Researcher: The target is a bacterial YgiT-type zinc finger domain-containing protein.

Target sequence: MKCHICGGEVKVATSDMPFKLEANRIVIFKNLPVLQCGQCGEYLIEDPVMARVEEMLDRIDASAELEIVRYAA

Starting nanobody: QVQLVESGGGLVQPGGSLRLSCAASGFRFILYTVAWFRQAPGKEREGVSWLIPKWGETTYVDSVKDRFTISRHNANNTVYLQMNMLKPEDTAIYYCAASRYLSGPRAPEGYDYWGQGTQVTVSS

A model of the two together, with the target as the first chain:
Amino acid sequence: MKCHICGGEVKVATSDMPFKLEANRIVIFKNLPVLQCGQCGEYLIEDPVMARVEEMLDRIDASAELEIVRYAA
Amino acid sequence: QVQLVESGGGLVQPGGSLRLSCAASGFRFILYTVAWFRQAPGKEREGVSWLIPKWGETTYVDSVKDRFTISRHNANNTVYLQMNMLKPEDTAIYYCAASRYLSGPRAPEGYDYWGQGTQVTVSS
Repeated sequence: MKCHICGGEVKVATSDMPFKLEANRIVIFKNLPVLQCGQCGEYLIEDPVMARVEEMLDRIDASAELEIVRYAA
Repeated sequence: QVQLVESGGGLVQPGGSLRLSCAASGFRFILYTVAWFRQAPGKEREGVSWLIPKWGETTYVDSVKDRFTISRHNANNTVYLQMNMLKPEDTAIYYCAASRYLSGPRAPEGYDYWGQGTQVTVSS
């Protein structure tokens, strides 16, 4: 797959990624599957992984201000 | 299917304010870089403001800094651009866009999803 920014080759990687859901609520996904461009270093997340993250977010306790979850396919 | 719909454009006097909305269906904005672009007649599409999914960071081009505010309302999956102290040079078609790239790409080529645009005209 080619990077839309620079045209370089993207490679499979994992990353720990924080998402701010609300002003006082953060969820950190550990081992999130990402693609990283080997030329410019940009990260992207493919649509199936995004969809899975959306499903996992629906199950997270809304009362917690900070949660750390492990990505699971 | 993914769809972005902009609204809130119109005609406004210099110094006035407008709030643009971008409603998404088929995906959640919280996971994507969201940006506003604009295109004035005879010019290339240029980025205006970015909302990055990591920590919810926001950035702006210098020409709109302190006048425009990008925000996201997760419950209705909508991103807003509050535009204050509008100037004639802000006249353009404004586009909402979303990217799977997490760094907030500046160029339009980095964006996967686009709305059809909403016209903003600043004229006395």

Modeller: All structures and outcomes here are computed, with nothing measured experimentally.

Researcher: Numbering sequentially along each chain, what does K to Q at position 54, in the nanobody's CDR2, do?

Modeller: It ranks better and is kept. K54 rests against target M17 and P18, whereas Q54 makes a backbone-to-backbone hydrogen bond with target K20, which binder W55 now also contacts. That pairing with a target strand may outweigh framework R72 losing its bond to K20.

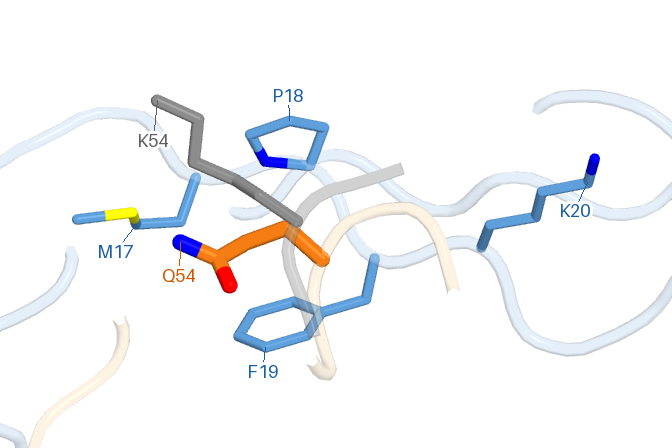
K to Q at position 54, with the old side chain gray, the new orange, and target M17, P18, F19 and K20 blue. Dashes in these pictures mark polar contacts in a single prediction; a bond that most other predictions lack is treated as absent in the text.

Researcher: Next come I to Y at position 30 in CDR1, with Y to H at 101 and S to G at 103 in CDR3.

Modeller: The modelled interface improves, so all three carry forward. Position 30 still lies against target L21. The smaller H101 keeps its bond to target H4's backbone and its packing with H4, I5 and L44, while both CDR3 changes reduce contact with target E42. Binder R72 regains its bond, and P105 reaches target H4. No single change can be credited.

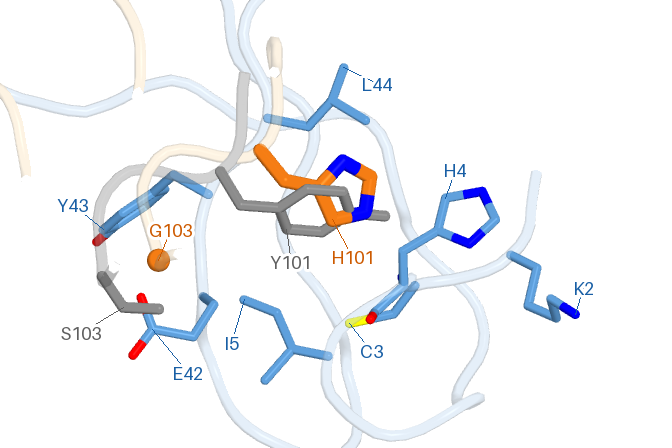
Y to H at position 101 and S to G at 103, near target H4, I5, E42 and L44.

Researcher: And G to F at position 104, in CDR3?

Modeller: It underperforms in silico and is dropped. Either residue only grazes target I5, and neighbouring binder L102 and G103 gain backbone bonds to target E42, so the contacts don't explain the decline.

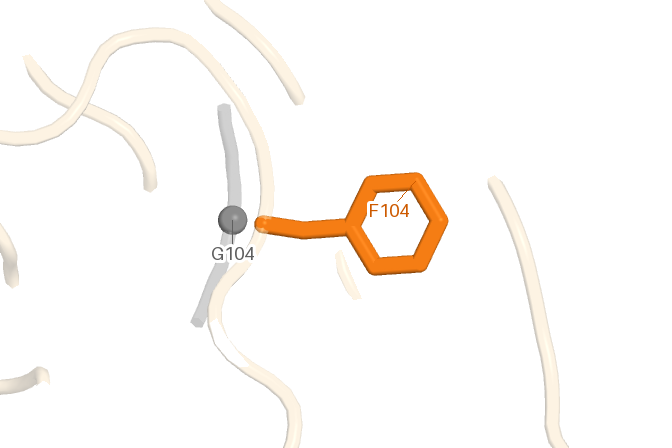
G to F at position 104, with no target residue near enough to draw.

Researcher: What about Y to F at position 32 in CDR1, Q to G at 54 and G to Y at 104?

Modeller: That ranks far worse than the best design so far. F32 still meets target M50 but lacks the hydroxyl that bonds to D47. G54 keeps the backbone pairing but loses target M17, and Y104 adds little. Binder R100 also loses its salt bridge to target E46. These losses may add up.

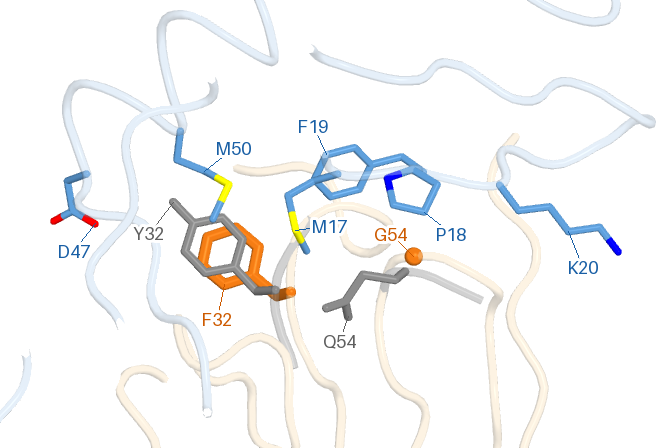
Q to G at position 54 and Y to F at 32, with target M17, K20, D47 and M50.

Researcher: How does R to I at position 28, in CDR1, fare?

Modeller: By the model, it is less likely to bind. Isoleucine still contacts E54 on the target's helix, but its backbone no longer bonds to that residue. Arginine probably suits this acidic surface better, and it stays.

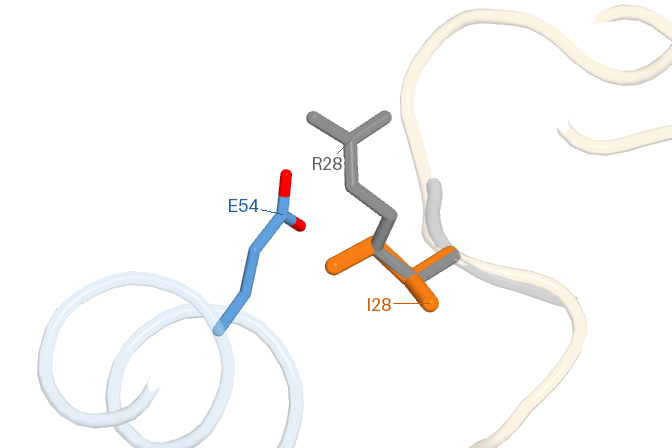
R to I at position 28, beside target E54.

Researcher: Take Y to F at position 32, G to F at 104 and, also in CDR3, G to P at 110.

Modeller: The modelled interface deteriorates sharply, and the binder cannot be placed reliably. Removing the hydroxyl that bonds to target D47, or restricting the loop by replacing two glycines, could contribute.

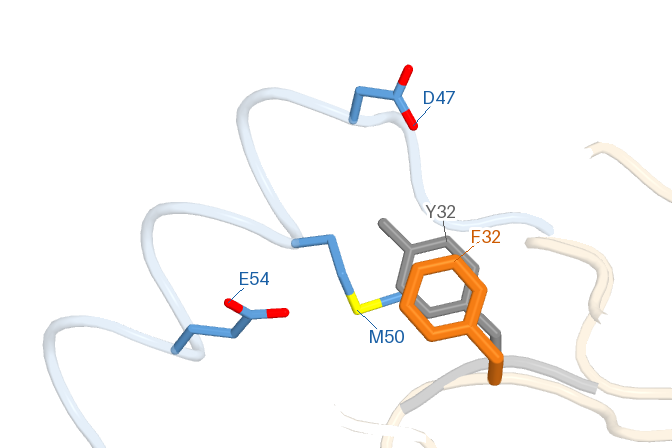
Y to F at position 32, with target D47, M50 and E54.

Researcher: What of P to A at position 53 in CDR2, with P to V at 105 and G to A at 110 in CDR3?

Modeller: This round ranks worse. A53 has no stable target contact, and A110 takes over packing against target H4 from position 105. Binder H101 loses its bond to H4's backbone, which may cost more than binder Q54 gains at target P18 and F19.

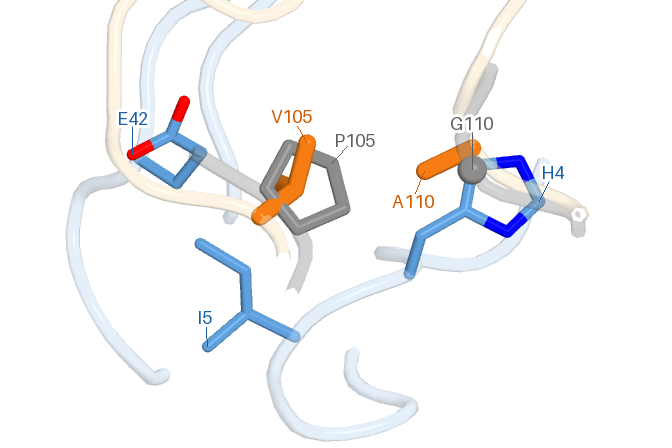
P to V at position 105 and G to A at 110, near target H4, I5 and E42.

Researcher: And W to L at position 55 in CDR2, H to G at 101 and G to D at 110?

Modeller: It underperforms badly in silico. W55 covers target P18, K20 and I26, while leucine hardly reaches them. G101 gives up the histidine's packing and hydrogen bond, and D110 adds little. Losing both rings plausibly leaves too little surface buried.

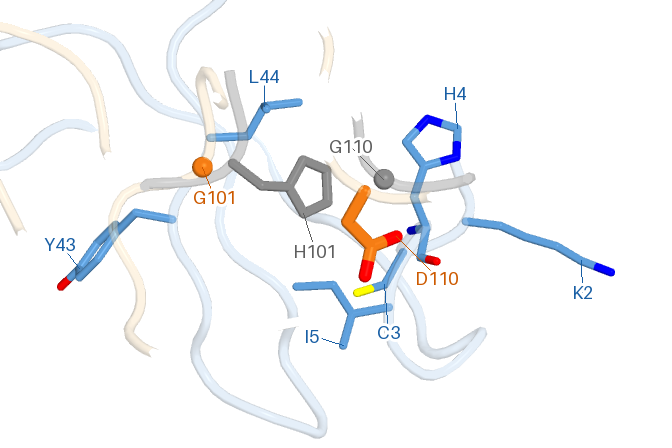
H to G at position 101 and G to D at 110, with target H4, I5, Y43 and L44.

Researcher: Then P to R at position 53, with G to Y at 103 and Y to V at 113 in CDR3?

Modeller: Binding is far less likely, by the model, and no dependable arrangement emerges. Valine cannot reproduce Y113's hydrogen bond to target D47, and the two larger side chains may crowd the interface.

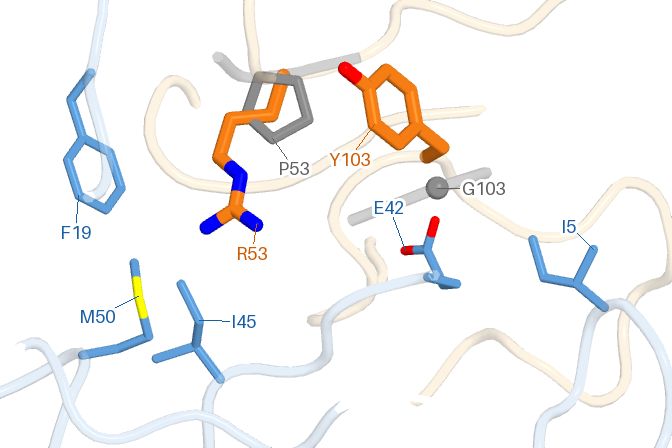
G to Y at position 103 and P to R at 53, near target I5, F19 and E42.

Researcher: What happens with P to A at position 53, R to K at 100 in CDR3 and G to F at 104?

Modeller: It ranks better, becoming the best design so far. K100 keeps the backbone pairing with target I45 and the salt bridge to E46, though it leaves L44. Binder Q54 trades target M17 for P18 and F19, R28 adds a bond to target E54's backbone, and Y32 loses its bond to target D47. A53 and F104 scarcely engage the target and each appears in earlier setbacks, so the benefit may depend on the combination.

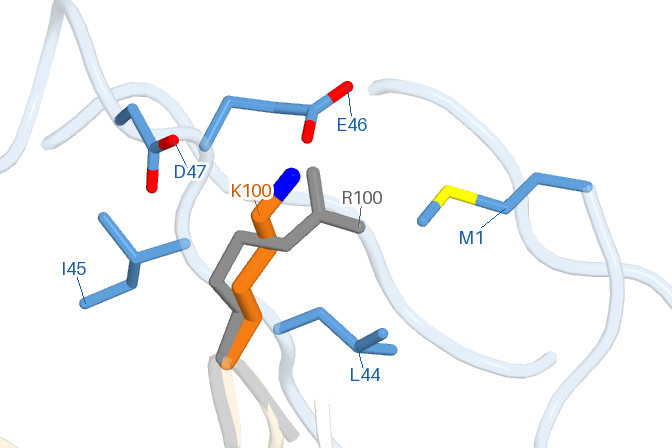
R to K at position 100, with target L44, I45, E46 and D47.

Researcher: From there, K to I at position 100, H to F at 101 and G to Q at 103?

Modeller: That ranks much worse, leaving the binder's placement uncertain. Isoleucine has no charge to pair with target E46, and phenylalanine lacks the polar group that histidine and tyrosine offer near target H4. Either loss might matter, as might the bulk at 103.

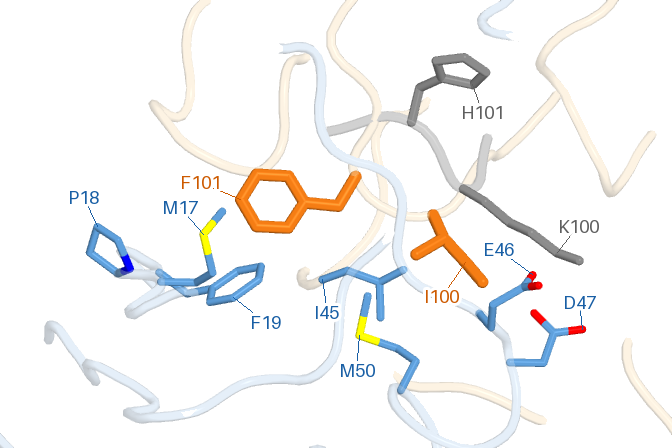
H to F at position 101 and K to I at 100, overlaid on the earlier pose, with target I45, E46 and D47.

Researcher: How about Q to L at position 54, with F to R at 104 and E to S at 109 in CDR3?

Modeller: The modelled interface deteriorates greatly. L54 keeps the pairing with target K20 but loses glutamine's bond to P18's backbone. R104 remains peripheral, and S109 preserves a backbone bond to target H4. Such modest differences hardly explain so large a drop.

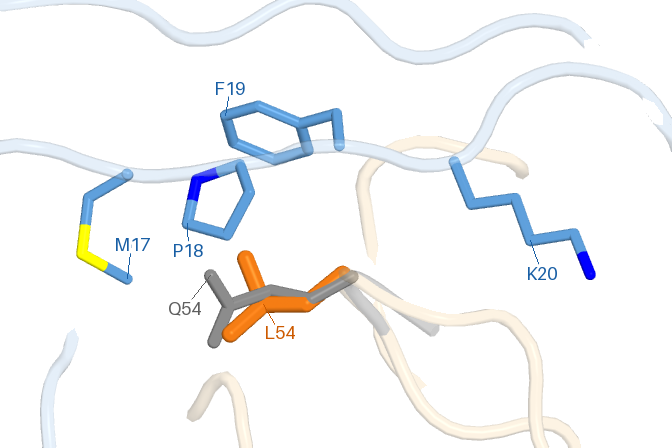
Q to L at position 54, beside target M17, P18, F19 and K20.

Researcher: And L to M at position 31 in CDR1, Q to Y at 54 and H to N at 101?

Modeller: In silico it underperforms heavily, with no trustworthy structure. L31 normally nestles among target F19, M50, E54 and L57, and the other two positions supply hydrogen bonds. With all three disturbed, the cause is unresolved.

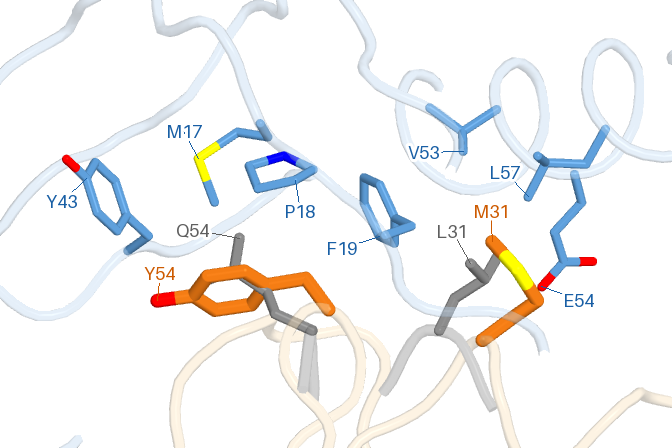
L to M at position 31 and Q to Y at 54, with target P18, F19, E54 and L57.

Researcher: What about F to W at position 27 and Y to E at 32 in CDR1, plus L to E at 102 in CDR3?

Modeller: The model finds it much less likely to bind and cannot settle its position. Y32 leans on target M50, and L102 on target Y43 and I45. Glutamates would put negative charge against these largely nonpolar residues, near acidic ones, which is probably costly.

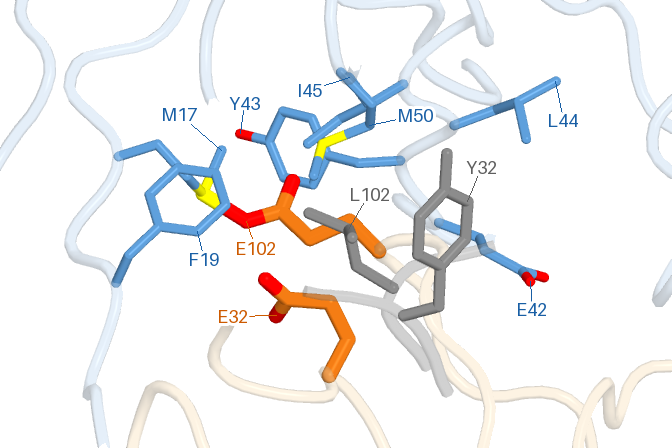
L to E at position 102 and Y to E at 32, near target Y43, I45 and M50.

Researcher: Take F to H at position 104, G to D at 110 and Y to H at 113.

Modeller: Together they rank far worse. D110 gains contact with target H4 and binder H104 remains marginal, but H113 loses the bond to target D47. Binder Q54 also loses its bonds to target P18 and K20, so weakening in both loops may be responsible.

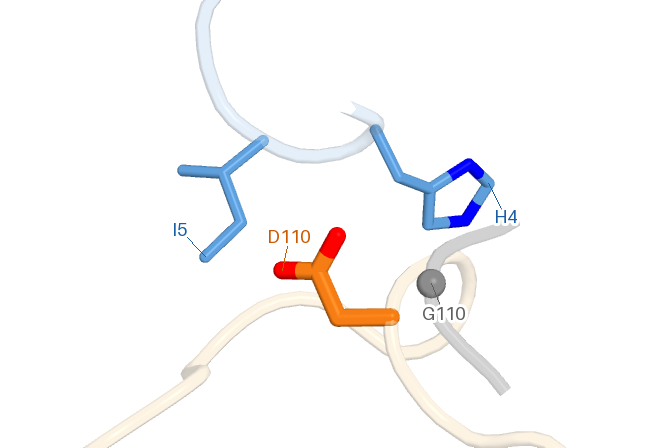
G to D at position 110, with target H4 and I5.

Researcher: And L to N at position 31, E to Q at 109 and Y to R at 113?

Modeller: The modelled interface deteriorates severely, with no credible docking. Polar asparagine probably fits L31's hydrophobic patch poorly. Arginine might pair with target D47 in tyrosine's place, but nothing here shows that it does.

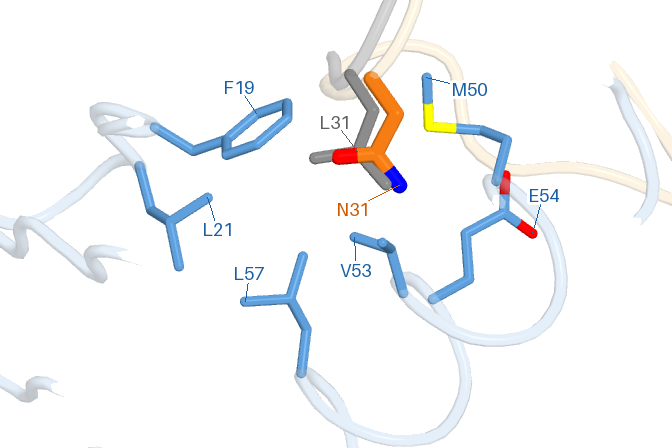
L to N at position 31, among target F19, M50, V53 and L57.

Researcher: Which design is best overall?

Modeller: The one from round ten, which ranks far better than the start and has a confidently predicted interface. It carries Y30, A53, Q54, K100, H101, G103 and F104.

Its sequence: QVQLVESGGGLVQPGGSLRLSCAASGFRFYLYTVAWFRQAPGKEREGVSWLIAQWGETTYVDSVKDRFTISRHNANNTVYLQMNMLKPEDTAIYYCAASKHLGFPRAPEGYDYWGQGTQVTVSS

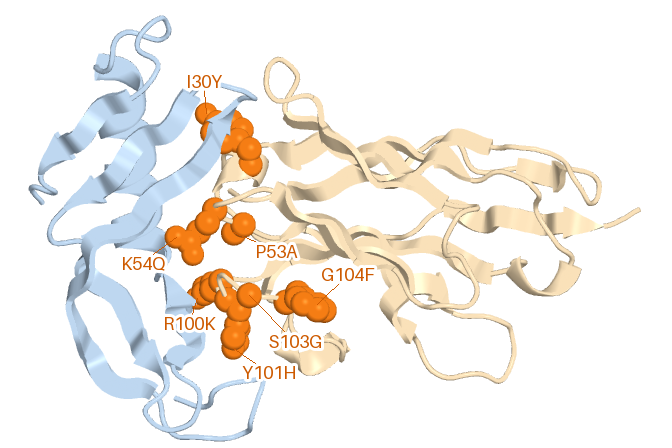
The whole complex, with the target pale blue, the binder pale orange and side chains that differ from the start as orange spheres.

Researcher: What does this target want from a binder?

Modeller: The predictions favor backbone pairing with its strands: binder 54 with target K20, and binder 100 and 102 with target I45 and Y43. Single changes support glutamine over lysine at binder 54 and arginine over isoleucine at 28, facing the acidic helix.

Grouped changes more tentatively favor leucines at 31 and 102 for hydrophobic patches, tryptophan at 55, a positive charge at 100 for target E46, a hydrogen-bonding ring at 101, and tyrosines at 32 and 113 near target M50 and D47. They argue against making those leucines polar, stripping those rings or removing that charge.